Engineer: How does a nanobody grip a site that mixes small hydrophobic side chains, strand backbone and charges of both signs? The target is a bacterial cytidine deaminase.

Target sequence: MDRISELHAAALAVHKNAHAPYSNYFVGTAILTKSGHIFAGCNVENAAYPQGACAEANAIGAMVAAGEREIAAVLSVFAGEPTGTPCGGCRQRIREFAPPNTPIYSCDLTGVRATYTLDELLPHSFGPDHLH

Starting nanobody: QVQLQESGGGLVQAGGSLRLSCAASGRISLILRFGWYRQAPGKERELVATISLLGDTDYADSVRGRFTIARDNAKNTVYLQMNSLNPEDTAVYYCNADVFSVRLARSTDYWGQGTQVTVSS

In silico complex, binder last:
Amino acid sequence: MDRISELHAAALAVHKNAHAPYSNYFVGTAILTKSGHIFAGCNVENAAYPQGACAEANAIGAMVAAGEREIAAVLSVFAGEPTGTPCGGCRQRIREFAPPNTPIYSCDLTGVRATYTLDELLPHSFGPDHLH
Amino acid sequence: QVQLQESGGGLVQAGGSLRLSCAASGRISLILRFGWYRQAPGKERELVATISLLGDTDYADSVRGRFTIARDNAKNTVYLQMNSLNPEDTAVYYCNADVFSVRLARSTDYWGQGTQVTVSS
Repeated sequence: MDRISELHAAALAVHKNAHAPYSNYFVGTAILTKSGHIFAGCNVENAAYPQGACAEANAIGAMVAAGEREIAAVLSVFAGEPTGTPCGGCRQRIREFAPPNTPIYSCDLTGVRATYTLDELLPHSFGPDHLH
Repeated sequence: QVQLQESGGGLVQAGGSLRLSCAASGRISLILRFGWYRQAPGKERELVATISLLGDTDYADSVRGRFTIARDNAKNTVYLQMNSLNPEDTAVYYCNADVFSVRLARSTDYWGQGTQVTVSS
């Protein structure tokens, strides 16, 4: 079942809580798991810029803390123009828990602006299958 | 944290109508989806209808055209209008809600206790 509107509503709700005083670029991410649950997170900037955490990382943190490890879809709301995509680091973080055909939705405040697969965003990626 | 209370069930003659209601209460951030499910004796629980936050609906083939799901977001309430009832609609009807908690940053499914609908011939 297509749950894009539910993911968008969840991501939109949490993005308002983002801590983005340095960029004013508010991001919310919702993750649908294979069990059908939704987890969400927002970006948390830091004065020491490399210590910031992206919305996708925080949403994955919520998912794993609840004991789930299988991503079915990722949706992010970017409150700004142009509409963003996950940064490279967050694409790798998603790869840890998601197969290549996993849909990634890039949204603004009103809806989906682009749809990708994980493999399109991170081709030939290093993943758990490369380690034992 | 969230409780669902169904009402409106009962006994009705074939061809008749009933309107079920389900009110959500408790700590509610955002109800992403309401659903109605039913379970007849000796059968598995089956989906009857769902309605999304934006009003998109889906119906089981057996009820399409006879049942209508609607929601009132201000009251956190979902309704099921059941028309042209037949004896095969006899079941316990359960309300379901998929609720997203902003505070917890996750969704959880909640279920009501069920309301009996009996359609006599």

Analyst: It has to suit both greasy and polar surfaces. Every structure and outcome here is computed, not measured. Numbering runs sequentially along each chain, not by an antibody scheme.

Engineer: Give a verdict on Arg33Lys, Ala105Gly and Arg106Pro together: tighter, looser or the same?

Analyst: Far looser, by prediction. In the parent, our best design so far, CDR1's Arg33 forms a salt bridge with target Glu6. In CDR3, Ala105 hydrogen-bonds backbone to backbone with target Ala40, and Arg106 rests on target Phe39. The variant cannot be placed reliably. Glycine and proline may disturb the backbone pairing, but no change is isolated.

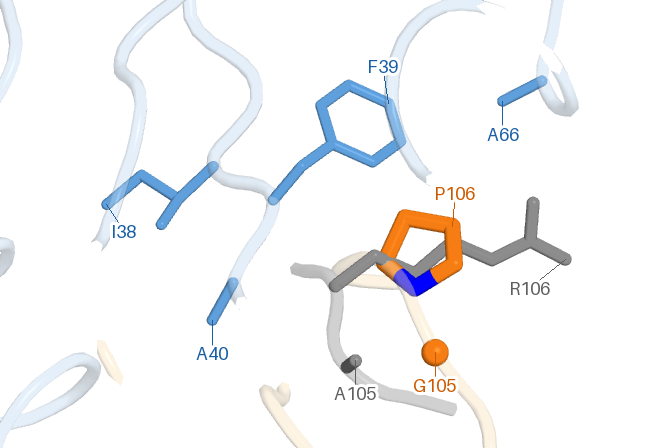
Binder changes Arg106Pro and Ala105Gly near target Ile38, Phe39 and Ala40, with old side chains gray, new ones orange and target residues blue. The close-ups each come from a single predicted structure, whose polar contacts are dashed; some don't hold up in repeat predictions, and the text doesn't count them.

Engineer: What's the effect of Leu30Ile?

Analyst: Positive, in the prediction, so this becomes the parent. CDR1's Leu30 lies against Ala9 on the target helix, whereas isoleucine only grazes Ala9 and Ala13. Those contacts don't explain the gain; branching nearer the backbone may steady the loop.

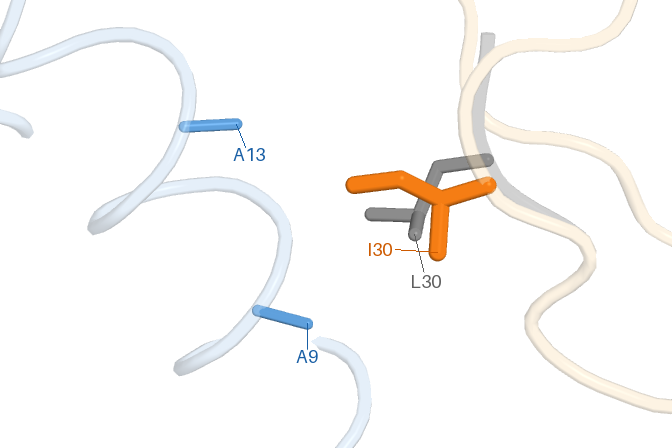
Leu30Ile beside target Ala9 and Ala13.

Engineer: Are Ile30Gly, Val102Ile and Leu104Glu worth making together?

Analyst: Probably not; binding is predicted to fall sharply. Ile30 brushes the helix, CDR3's Val102 brushes target Ala13 and Asn17, and Leu104 has no lasting contact. No dependable binding arrangement emerges afterwards, and the cause could be any of them.

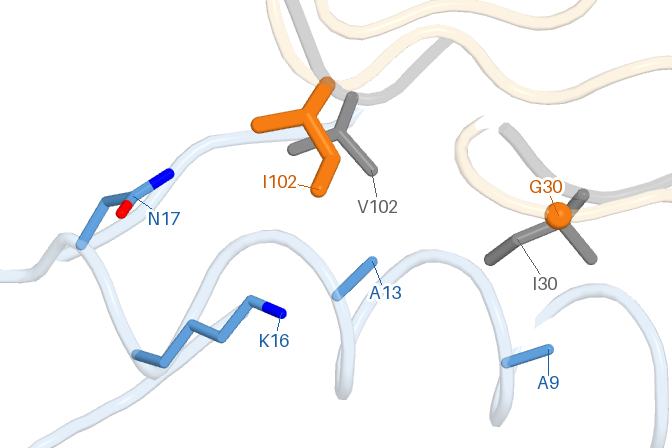
Val102Ile and Ile30Gly near target Ala9, Ala13 and Asn17.

Engineer: Your verdict on Asp58Glu?

Analyst: About the same predicted binding, so the parent stays. CDR2's Asp58 has no stable contact, while the longer glutamate hydrogen-bonds to the backbone of target Met1. A bond to a chain end may barely repay the cost of displacing water.

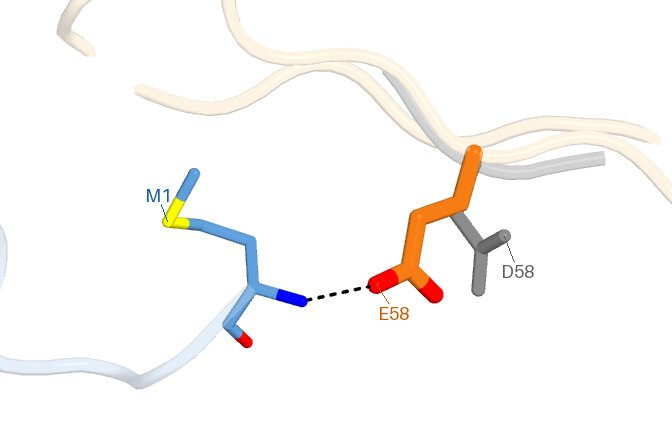
Asp58Glu near target Met1.

Engineer: What's the effect of Arg33Glu, Leu54Gly and Val102Ser together?

Analyst: Negative, as modelled. Position 33 loses its salt bridge to target Glu6. CDR2's Leu54 sits against target Ser5, whereas glycine just skims Ser5 and Glu6. Ser102 touches the helix lightly, as valine does. The lost bridge is a plausible cause, though this design cannot establish that.

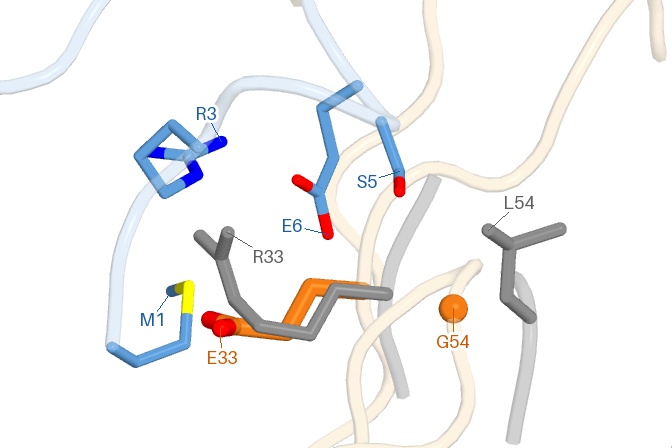
Arg33Glu and Leu54Gly near target Arg3, Ser5 and Glu6.

Engineer: I'm thinking about Phe100Met. Worth it?

Analyst: Probably not; a large loss of binding is predicted. CDR3's Phe100 nestles among target Ala10, Val14, Ile38 and Ala40, spanning helix and strand. Methionine keeps only Ala10, suggesting that a thin, flexible chain cannot replace the broad ring.

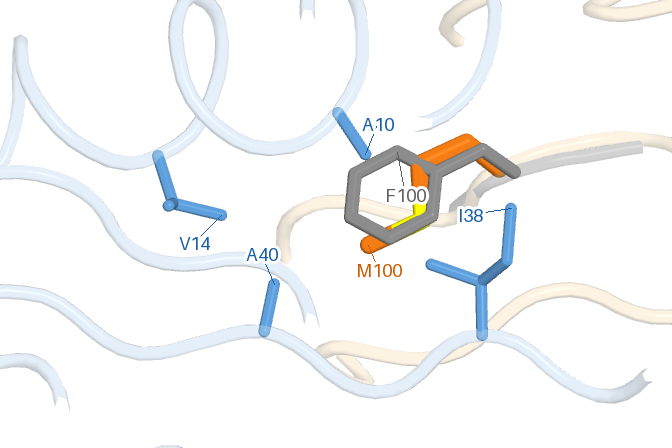
Phe100Met among target Ala10, Val14, Ile38 and Ala40.

Engineer: Tighter, looser or the same with Phe100Tyr?

Analyst: Much looser, the prediction says, with no trustworthy placement on the target. Tyrosine keeps the ring but adds a hydroxyl, which this hydrophobic pocket probably has neither room nor a partner for.

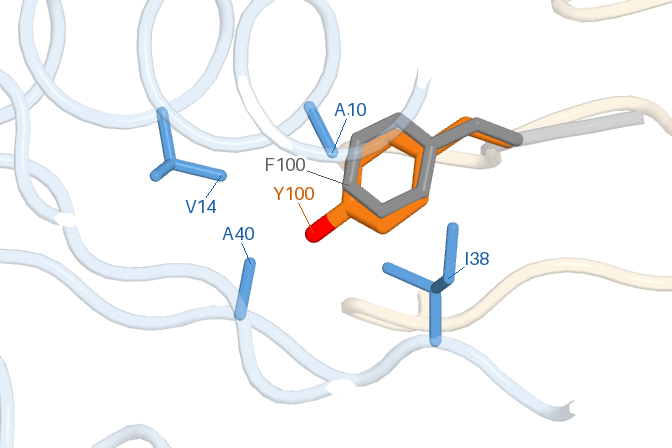
Phe100Tyr with target Ala10, Val14, Ile38 and Ala40.

Engineer: How do Leu32Phe, Leu54Met and Arg106Asp together affect binding?

Analyst: Very negatively, as computed. CDR1's Leu32 leans on target Glu6, and phenylalanine reaches Ile38 as well. Met54 still meets target Ser5, and Asp106 still meets Phe39. These contacts survive, so they explain neither the loss nor which change causes it.

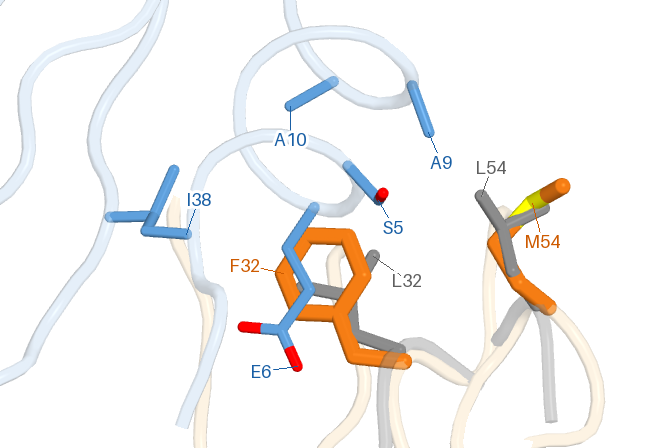
Leu32Phe and Leu54Met near target Ser5, Glu6 and Ile38.

Engineer: Is Leu32Tyr worth it?

Analyst: Probably not; expect much weaker binding. Tyrosine retains leucine's contact with target Glu6, hydrogen-bonds to its backbone and reaches Ile38. Extra contacts need not mean a better fit, and the ring may be too bulky here.

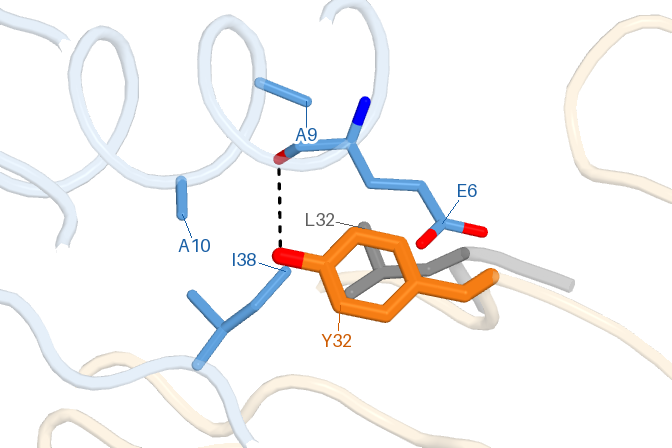
Leu32Tyr near target Glu6 and Ile38.

Engineer: And the verdict on Leu32Asn?

Analyst: Far looser, by prediction. Asparagine still lies against target Glu6, but is polar and close to leucine in size, so bulk cannot be the whole story. I infer that this position needs both leucine's shape and its hydrophobicity.

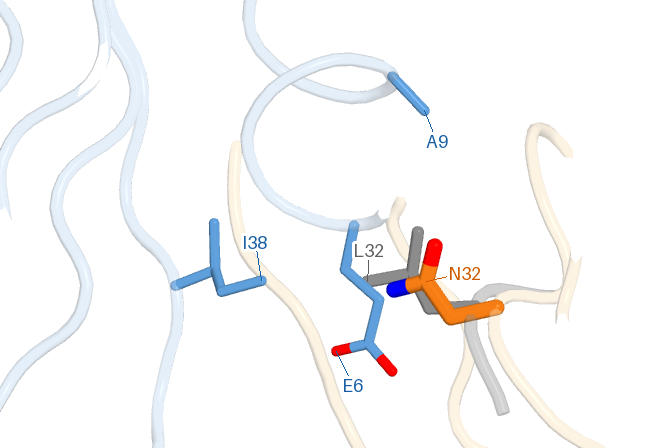
Leu32Asn near target Glu6 and Ile38.

Engineer: What's the effect of combining Ser29Asp, Ser52Asn and Leu53Ile?

Analyst: Positive, as modelled, and all three enter the parent. In CDR2, Asn52 reaches target Met1 where serine has no steady partner, and position 53 trades a faint touch on Ala9 for firm contact with Ser5. CDR1's position 29 stays unengaged. Binder Asp56 also no longer sits near the like-charged target Asp2. A closer CDR2 fit may be responsible, but no single change earns the credit.

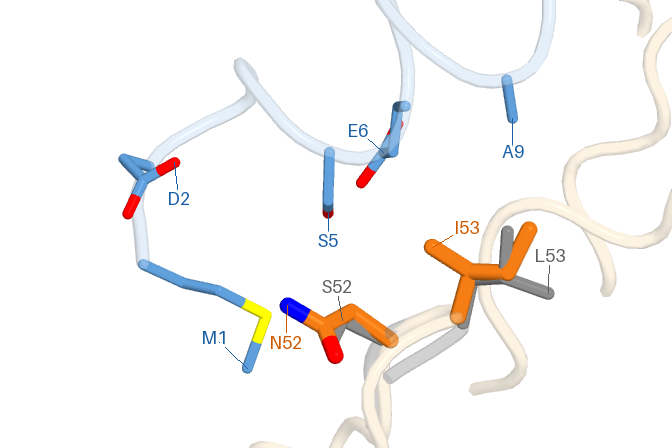
Ser52Asn and Leu53Ile near target Met1, Ser5 and Ala9.

Engineer: Is Leu32Tyr worth making on this parent?

Analyst: Probably not; predicted binding again drops steeply. Tyrosine adds the same Glu6 backbone bond and Ile38 contact, while binder Ile53 loses its hold on target Ser5. The revised CDR2 appears to make the ring no more welcome.

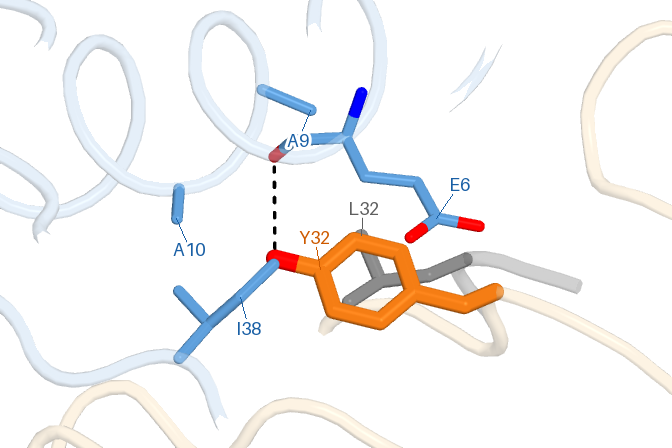
Leu32Tyr near target Glu6, Ala9 and Ile38.

Engineer: Give a verdict on Ala105Ser.

Analyst: Much the same predicted binding, so alanine stays. Both residues hydrogen-bond to target Ala40 through the backbone, which presumably leaves the added hydroxyl with little to do.

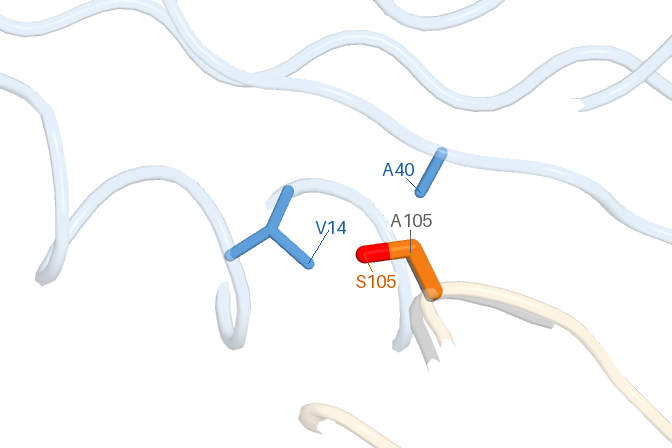
Ala105Ser near target Val14 and Ala40.

Engineer: What's the effect of Thr57Tyr?

Analyst: Neutral, as computed, and it is not kept. CDR2's Thr57 only grazes target Met1, and tyrosine finds no consistent partner. There seems to be little to lose at this edge.

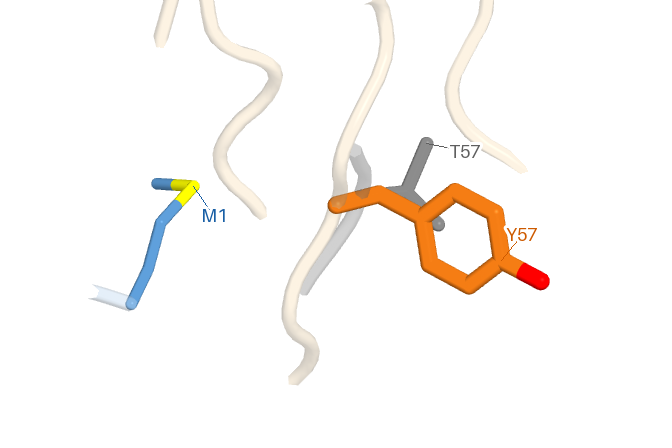
Thr57Tyr near target Met1.

Engineer: I'm considering Leu54Gly alone. Worth it?

Analyst: Probably, yes. A gain in binding is predicted, making this the parent. Leucine's side-chain contact with target Ser5 gives way to a backbone hydrogen bond. Binder Asn52 gains hydrogen bonds to Ser5 and the Asp2 backbone, and Arg33 now meets Met1. Removing the side chain may let CDR2 settle closer. The earlier design containing glycine here had other changes and no Asn52.

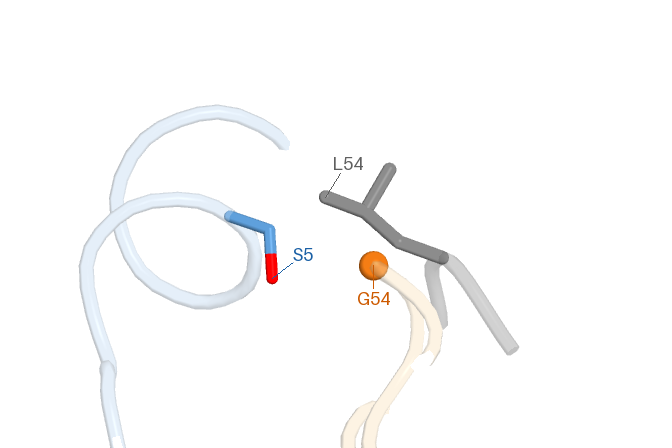
Leu54Gly beside target Ser5.

Engineer: Tighter, looser or the same with Arg33Glu alone?

Analyst: Looser, by prediction. Arginine touches target Met1 and pairs with Glu6, despite the like-charged Arg3 nearby. Glutamate gives up both contacts and puts a negative charge beside Glu6. Pairing with that acid seems to matter more than avoiding Arg3.

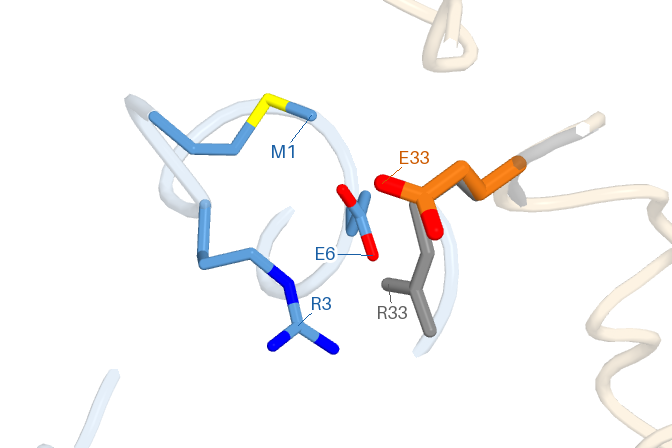
Arg33Glu near target Met1, Arg3 and Glu6.

Engineer: And the effect of Asp56Gly?

Analyst: Neutral, in the prediction, so the parent stands. In that parent, CDR2's Asp56 is again close to target Asp2. Glycine removes this like-charge pairing and lightly touches Met1. Water may already screen the repulsion.

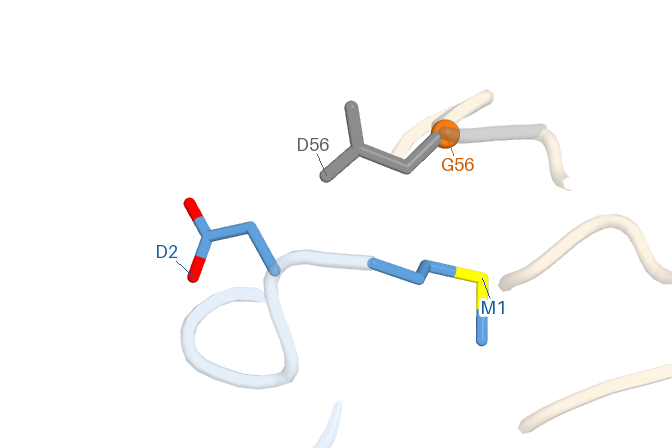
Asp56Gly near target Met1 and Asp2.

Engineer: Which design is best overall?

Analyst: The one carrying Ser29Asp, Leu30Ile, Ser52Asn, Leu53Ile and Leu54Gly. It is predicted to bind far better than the start, with a confidently modelled interface.

Final sequence: QVQLQESGGGLVQAGGSLRLSCAASGRIDIILRFGWYRQAPGKERELVATINIGGDTDYADSVRGRFTIARDNAKNTVYLQMNSLNPEDTAVYYCNADVFSVRLARSTDYWGQGTQVTVSS

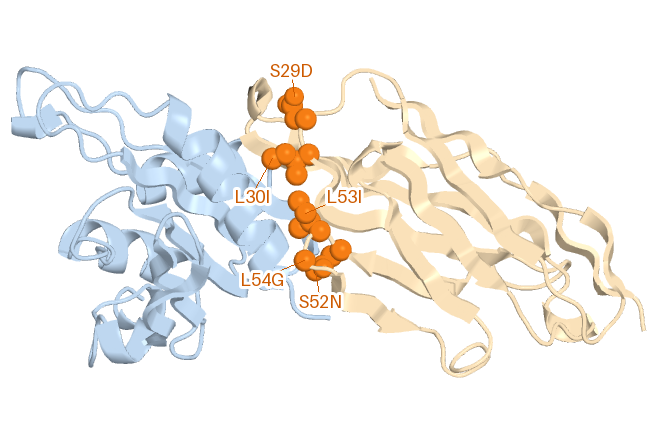
The whole final complex, with the target pale blue, the binder pale orange and side chains that differ from the start as orange spheres.

Engineer: So what does this target want from a binder?

Analyst: The predictions favor phenylalanine at binder position 100, filling the hydrophobic pocket between helix and strand, with Leu32 and a positive Arg33 against target Glu6. They favor isoleucine at 30 near target Ala9, and glycine at 54 alongside Asn52 and Ile53, bringing CDR2 against the start of the helix. The best design also keeps the backbone bonds from Ala105 and Ser107 to target Ala40 and Ile38. Changes at 56, 57 and 58 offer little. The predictions argue against methionine or tyrosine at 100, tyrosine or asparagine at 32, and a negative charge at 33.